Mutating a nanobody against 8-oxo-dGTP diphosphatase

The target is 8-oxo-dGTP diphosphatase from Actinomycetes: MPFEPFRAAVAVHGILRDGERTLLMRRADTTHRDGQLALPAGHLDGGEDAVAGLVRELREELGIAADPGACRLRVLVHTAPEHAEDFEYLHLFFDVGGWLGTPRIAEPHKCTELLWADTRTPPPDLVDYVGAALAAAERGETFARHGWPPAQH

The starting nanobody, numbered sequentially rather than by an antibody scheme, is: QVQLVESGGGLVQAGGSLRLSCAASGYSISKLAVGWFRQAPGKEREGVAAMNGKTGNTLYADSVKGRFTISRDKGKNTVYLQMDSLKPEDTATYYCAAKKKWGNMFKMEHWGQGTQVTVSS

In silico complex, binder last:
Amino acid sequence: MPFEPFRAAVAVHGILRDGERTLLMRRADTTHRDGQLALPAGHLDGGEDAVAGLVRELREELGIAADPGACRLRVLVHTAPEHAEDFEYLHLFFDVGGWLGTPRIAEPHKCTELLWADTRTPPPDLVDYVGAALAAAERGETFARHGWPPAQH
Amino acid sequence: QVQLVESGGGLVQAGGSLRLSCAASGYSISKLAVGWFRQAPGKEREGVAAMNGKTGNTLYADSVKGRFTISRDKGKNTVYLQMDSLKPEDTATYYCAAKKKWGNMFKMEHWGQGTQVTVSS
């Protein structure tokens, strides 16, 4: 029988730092996690590598030009689907080591606020898997699971 | 201490070209992040172009991409901004700025005095 590979959605997230602070965006006009804080992020569109997708998303959301040569994968988070019909996600979290421009809300229908926050004391309304990723990064971990049942057997 | 001196500004007709120079002293431009910024009267200063001195990578604001080119001459320790297809909206004081660490380019550590560019219609 032909092999049909499993498929998951891929999202890319940018960690932009100013000293000890990390840039967060308040989500708007969404059915899920509306009003919560997250990193700048988006889905890969296919036909682009993960860094190219990240650079595109940062331009669209924040109006900044990020240096693809200074993007480094920090953490991968594998999330379980919340409902049976949802996708599994691979969330790729990149340090963004350089960019030109001042971050601004370039998509006001999707974002109502930009906030520079010290995520070692995370705001209480931070999206859960984003919080898991940033905590894993602080521990020096490069992989995390989120939303999976405890191991069996 | 890093010092930066801009030159090459002036008056030019729309559609014309200018080349700005930023002569650096006190530190090698191959170890600096160098950027060009501009400020029109009544507006906030904005980043126009930047170069990572270690890698040579360049970044441009969308408003100038395809028209402006940042470059350097390591022997002269000088960074340039070639400005082509100039528009009246490009009228501003242009500043060269530098920092030692590639990163957040809206927070620069060293600034030049600026050079005026005026584009008439």

All structures and changes in binding described here are computed predictions, not measurements.

What happens to binding if the nanobody's Lys107, a CDR3 residue that packs and forms a salt bridge with the target's Asp18, is mutated to Gly? Predicted binding decreases. Glycine makes no steady contact, so the lost charge pair is the likely cost. The starting design remains the incumbent, the best so far and the base for the next round.

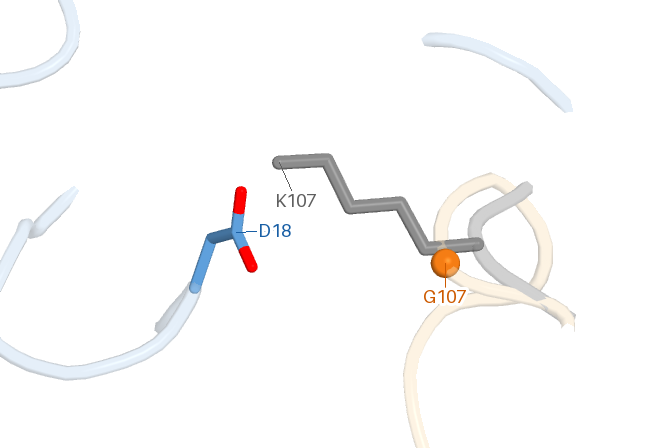
Lys107 to Gly beside the target's Asp18, with the old side chain gray, the new one orange and target residues blue. These views use one predicted model apiece and draw its polar contacts as dashes; the text goes by what most predictions agree on, which may be fewer bonds.

Gly103 in CDR3 makes a backbone-to-backbone hydrogen bond with the target's Trp99. What word describes the predicted effect of Gly103 to Ile? Decline, and a steep one. The backbone now bonds to the target's Gly97 instead, suggesting that the branched side chain shifts the loop away from Trp99.

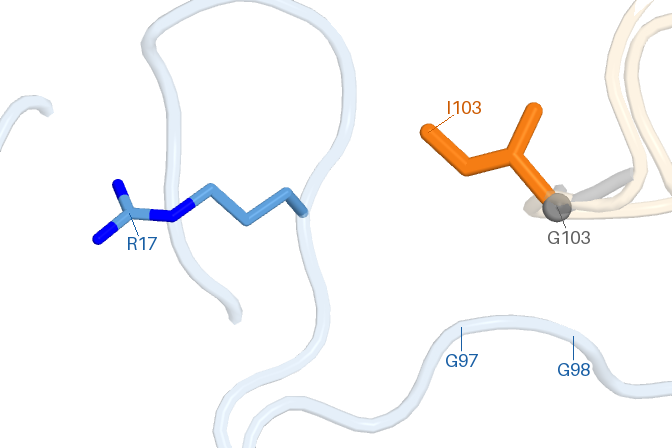
Gly103 to Ile, with the target's Arg17, Gly97 and Gly98.

Does Ala50 to Ile, at a CDR2 position that only grazes the target's Leu100, weaken or strengthen the grip? It weakens the modelled grip. Isoleucine does pack against Leu100, but the nanobody's Phe106 loses the target's Pro103. Extra bulk here may disturb the fit nearby.

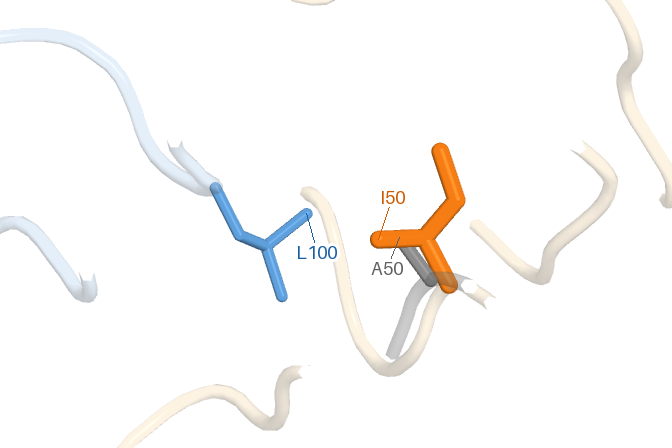
Ala50 to Ile, with the target's Leu100.

Suppose we introduce Gly103 to Leu, again where the backbone bonds to the target's Trp99. What happens? Predicted binding decreases sharply. Leucine only brushes the target's Gly97, Gly98 and Trp99, and the hydrogen bond disappears. Like isoleucine, it seems too bulky for this close approach.

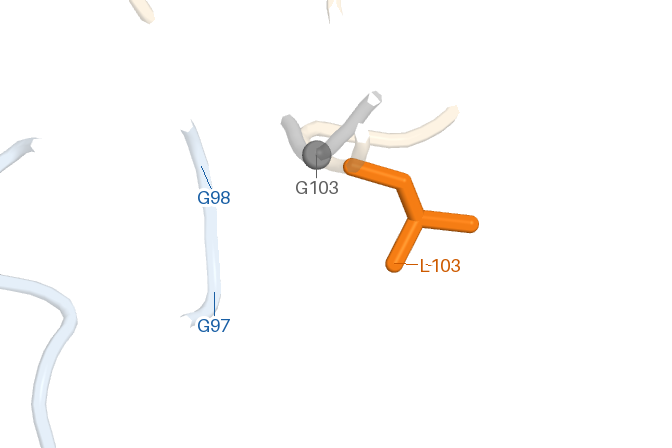
Gly103 to Leu, with the target's Gly97 and Gly98.

How would you sum up Gly103 to Asp, at that same link to the target's Trp99? Improvement, in the prediction, and this becomes the incumbent. The backbone keeps its bond to Trp99 and adds one to the target's Gly97. The short, polar side chain probably permits a loop shape that satisfies both.

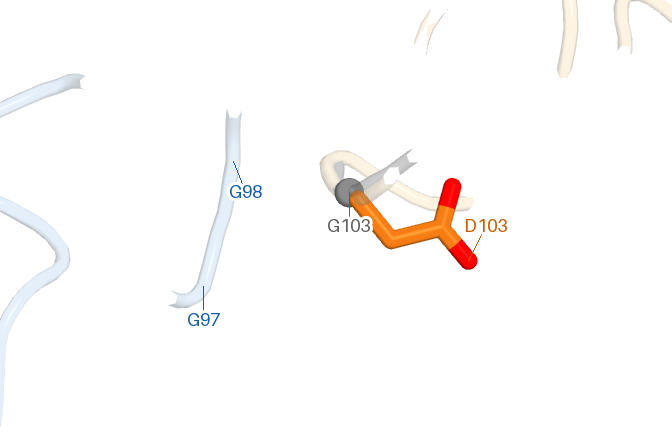
Gly103 to Asp, with the target's Gly97 and Gly98.

With Asp103 bonded to the target's Gly97 and Trp99, does Asp103 to Gln loosen or tighten the hold? It loosens the predicted hold. Both backbone bonds vanish, leaving faint contact, and the nanobody's Lys65 comes near the target's like-charged Arg59. Polarity alone appears insufficient, so length or charge may matter.

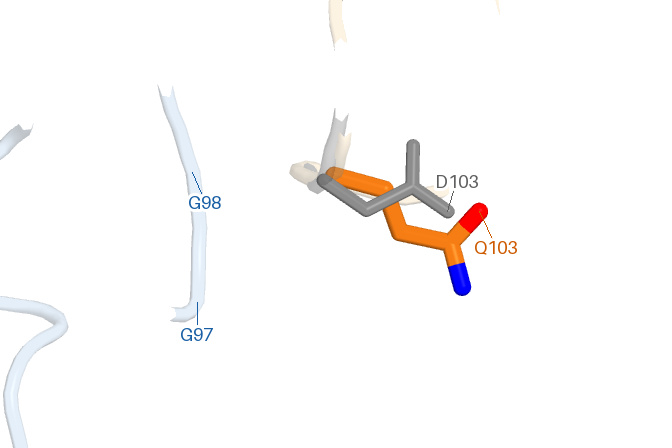
Asp103 to Gln, with the target's Gly97 and Gly98.

Trp102 in CDR3 hydrogen-bonds to the target's Asp67 and rests against both it and Gly98. What does Trp102 to Leu do? Predicted binding falls steeply, and the complex can no longer be modelled with confidence. New contacts are therefore uncertain, but leucine lacks both the broad ring and its hydrogen-bond donor, a plausible explanation.

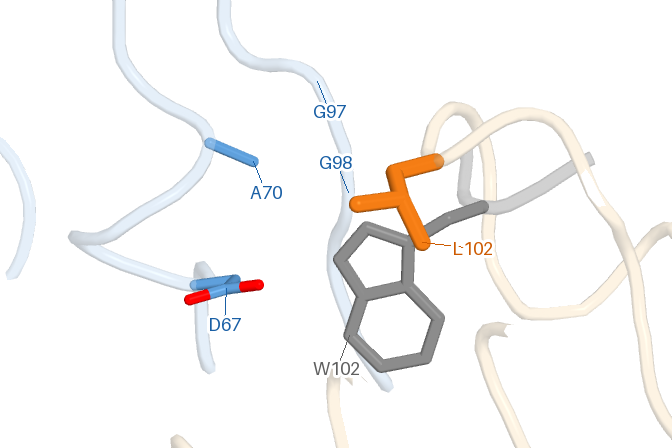
Trp102 to Leu, with the target's Asp67, Ala70, Gly97 and Gly98.

What is the forecast for Phe106 to Trp, where the CDR3 phenylalanine lies against the target's Trp99, Pro103 and Trp116? Decline. Tryptophan keeps those partners and also reaches the target's Asp18, so the contacts do not explain the predicted loss.

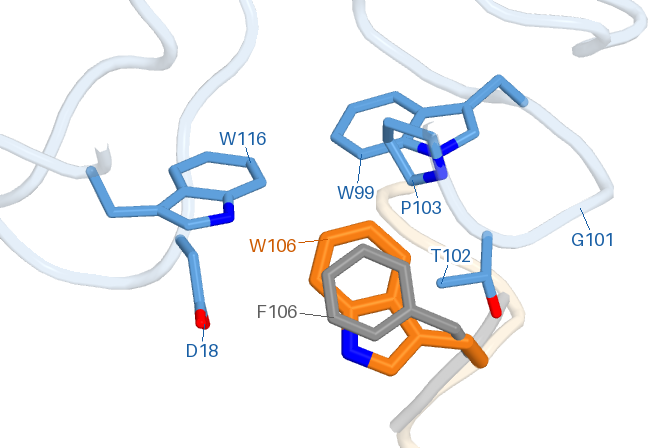
Phe106 to Trp, with the target's Asp18, Trp99, Pro103 and Trp116.

Would Asp103 to Arg, at the residue bonded to the target's Gly97 and Trp99, weaken or strengthen the grip? It greatly weakens the computed grip. Arginine loses both bonds and merely skims the target's Arg17, Gly97 and Gly98. The nanobody's Asn104 gains a hydrogen bond to the target's Asp18, while its Lys65 again nears the target's Arg59. A long side chain probably displaces the loop, and a positive charge beside Arg17 may add to the cost.

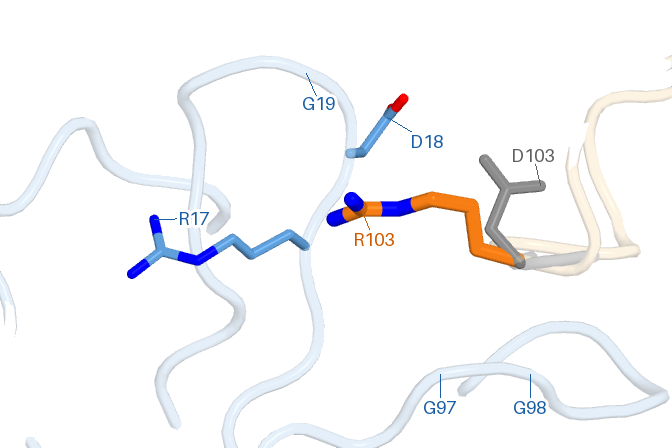
Asp103 to Arg, with the target's Arg17, Asp18, Gly97 and Gly98.

Leu59 in CDR2 nestles against the target's Ala65, Asp67, Trp99 and Leu100. What happens with Leu59 to Pro? Predicted binding drops heavily. Proline retains only Ala65 and Leu100, and the nanobody's Lys65 and Lys107 approach the target's Arg59 and Arg21, respectively. Its shorter reach and constrained backbone likely spoil the packing.

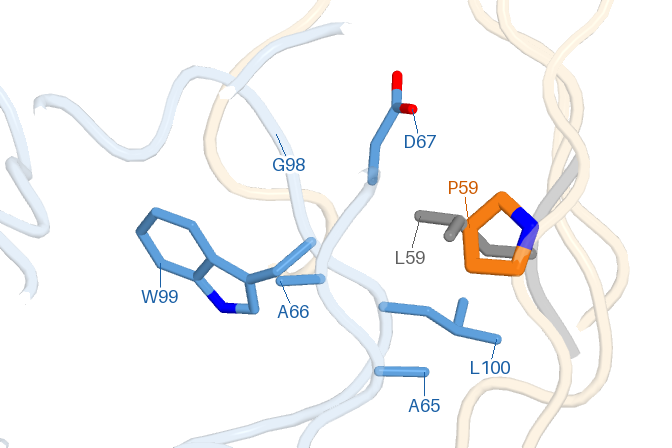
Leu59 to Pro, with the target's Ala65, Asp67, Trp99 and Leu100.

What word fits Asn104 to Trp, at a CDR3 residue that packs only against the target's Trp99? Improvement is the prediction, making this the incumbent. Tryptophan spreads across the target's Asp18, Trp99, Thr102, Pro103 and Trp116 and hydrogen-bonds to the backbone of Gly101. The nanobody's Met105 stops packing on Trp99 and Leu100, and its Phe106 leaves Trp99, but the large ring apparently more than compensates on this partly aromatic surface.

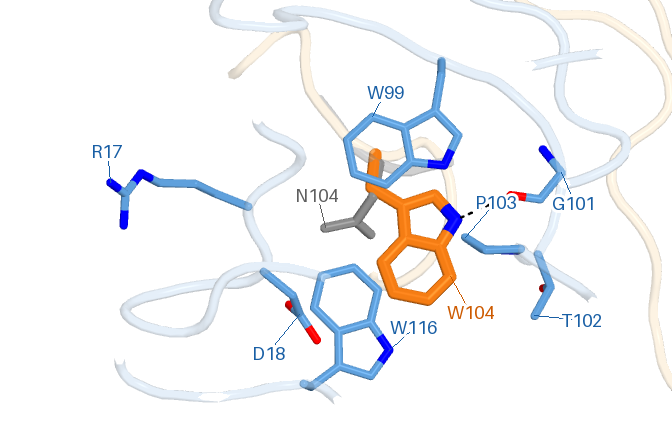
Asn104 to Trp, with the target's Asp18, Trp99, Gly101, Thr102, Pro103 and Trp116.

Asn57 in CDR2 touches and hydrogen-bonds to the target's Asp67. Does Asn57 to Asp loosen or tighten the hold? It loosens the predicted hold severely, leaving no reliable binding arrangement. The likely reason is that an amide donor becomes a negative charge facing another negative charge.

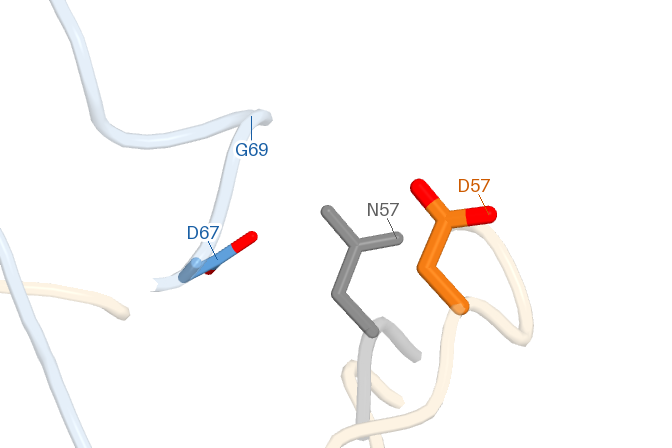
Asn57 to Asp, with the target's Asp67 and Gly69.

What happens if Asp103 to Gln is introduced with Trp104 now present, and Asp103 still bonded to the target's Gly97 and Trp99? Predicted binding decreases sharply, and this time the model settles on no trustworthy complex. The neighboring tryptophan does not seem to make the longer side chain acceptable.

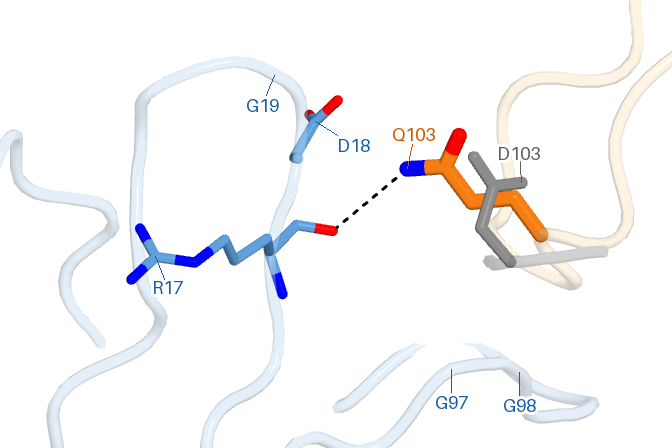
Asp103 to Gln, with the target's Arg17, Asp18, Gly97 and Gly98.

How would you describe Asn57 to Thr, again at the hydrogen bond to the target's Asp67? A predicted decline. Threonine touches Asp67 without bonding to it. The nanobody's Met105 regains packing on the target's Trp99, but its Leu59 loses the target's Ala66 and its Asp103 loses the bond to Gly97. Both replacements at 57 suggest that a well-placed donor matters.

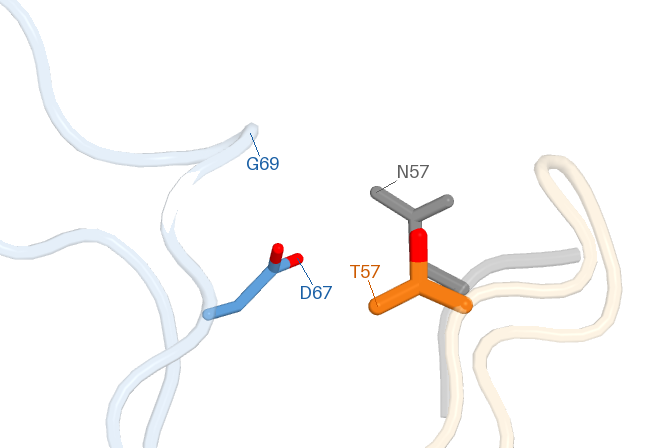
Asn57 to Thr, with the target's Asp67 and Gly69.

Met105 in CDR3 holds the target's Trp99 through a backbone-to-backbone hydrogen bond. Does Met105 to Ile weaken or strengthen the grip? Neither, as the modelled grip is essentially unchanged, and the incumbent stays. Isoleucine keeps the bond and adds packing on the target's Trp99 and Leu100, suggesting that the backbone does most of the work here.

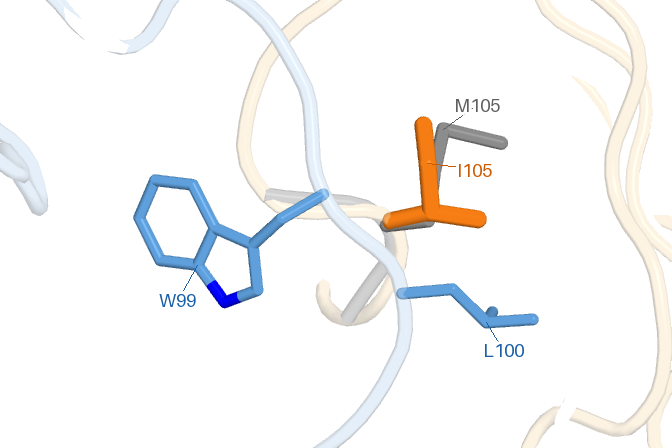
Met105 to Ile, with the target's Trp99 and Leu100.

Trp104 covers the target's Asp18, Trp99, Thr102, Pro103 and Trp116 and bonds to Gly101. What follows from Trp104 to Asp? Predicted binding decreases greatly. Aspartate keeps only Trp99, while the nanobody's Phe106 meets the target's Gly101 and its Lys107 nears the target's Arg21. Lost coverage is the probable cause, perhaps compounded by negative charge near Asp18.

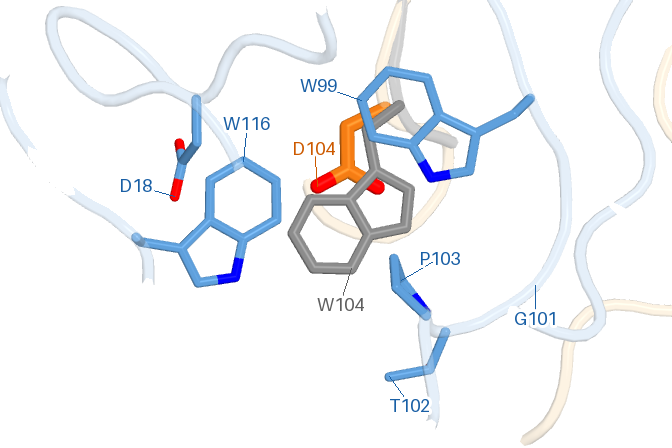
Trp104 to Asp, with the target's Asp18, Trp99, Gly101, Thr102, Pro103 and Trp116.

In CDR3, Phe106 now only grazes the target's Thr102, and Met108 has no lasting contact. What word describes Phe106 to Glu together with Met108 to Ala? Improvement, by prediction, and both are kept. Glu106 packs against the target's Leu100 and Gly101 and hydrogen-bonds to the Gly101 backbone. Ala108 stays out of contact, while the nanobody's framework Phe37 gains packing on Leu100. The new contacts may explain the gain, but neither mutation can be credited alone.

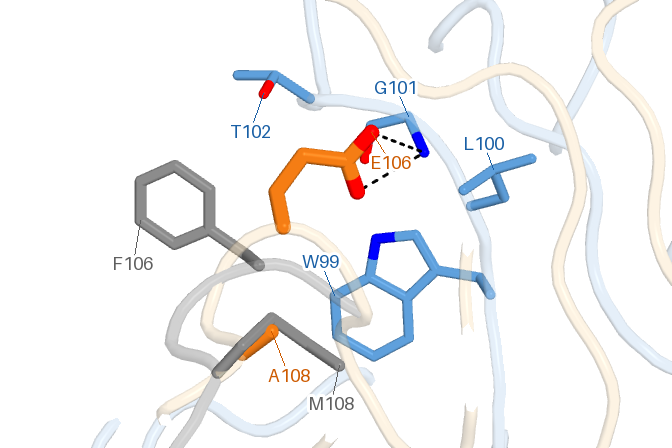
Phe106 to Glu and Met108 to Ala, with the target's Trp99, Leu100, Gly101 and Thr102.

The best design overall carries Gly103 to Asp, Asn104 to Trp, Phe106 to Glu and Met108 to Ala. It is predicted to bind far better than the start, with a confidently modelled interface.

Its sequence is: QVQLVESGGGLVQAGGSLRLSCAASGYSISKLAVGWFRQAPGKEREGVAAMNGKTGNTLYADSVKGRFTISRDKGKNTVYLQMDSLKPEDTATYYCAAKKKWDWMEKAEHWGQGTQVTVSS

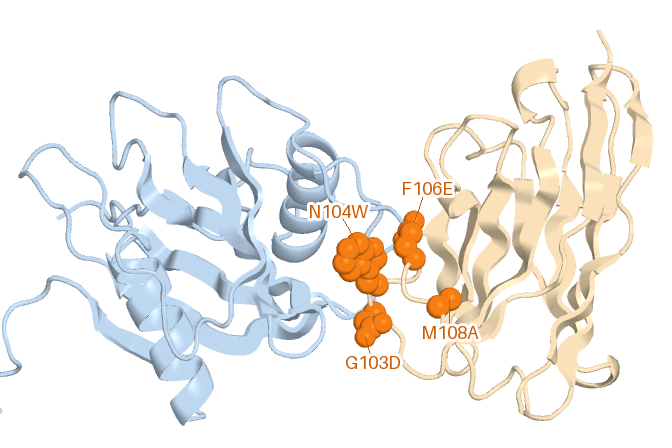
The final complex, with the target pale blue, the nanobody pale orange and side chains that differ from the start as orange spheres.

What, then, does this target want from a binder? The predictions favor a CDR3 that lies closely along the target's loop from Gly97 to Pro103, with backbone bonds from nanobody positions 103 and 105. Asp does best at 103, ahead of Gly, while Met and Ile serve about equally at 105. Position 104 favors Trp, which covers the target's surface from Trp99 to Trp116. Alongside it, Glu106 with Ala108 is favored as a pair.

The target's Asp67 is best met by hydrogen bonds from the nanobody's Asn57 and Trp102, with Leu59 packing beside them and reaching the target's Trp99 and Leu100. The nanobody's Lys107 supplies a positive partner for the target's Asp18. Its Asp62 also pairs with the target's Arg59, near the like-charged nanobody Lys65, though neither framework position is tested.

The predictions argue against long or bulky side chains at 103, Asp at 57 or 104, Pro at 59, and giving up the hydrogen bonds at 57 and 102 or the salt bridge at 107. They also discourage Ile at 50 and Trp at 106, where added contact brings no predicted benefit.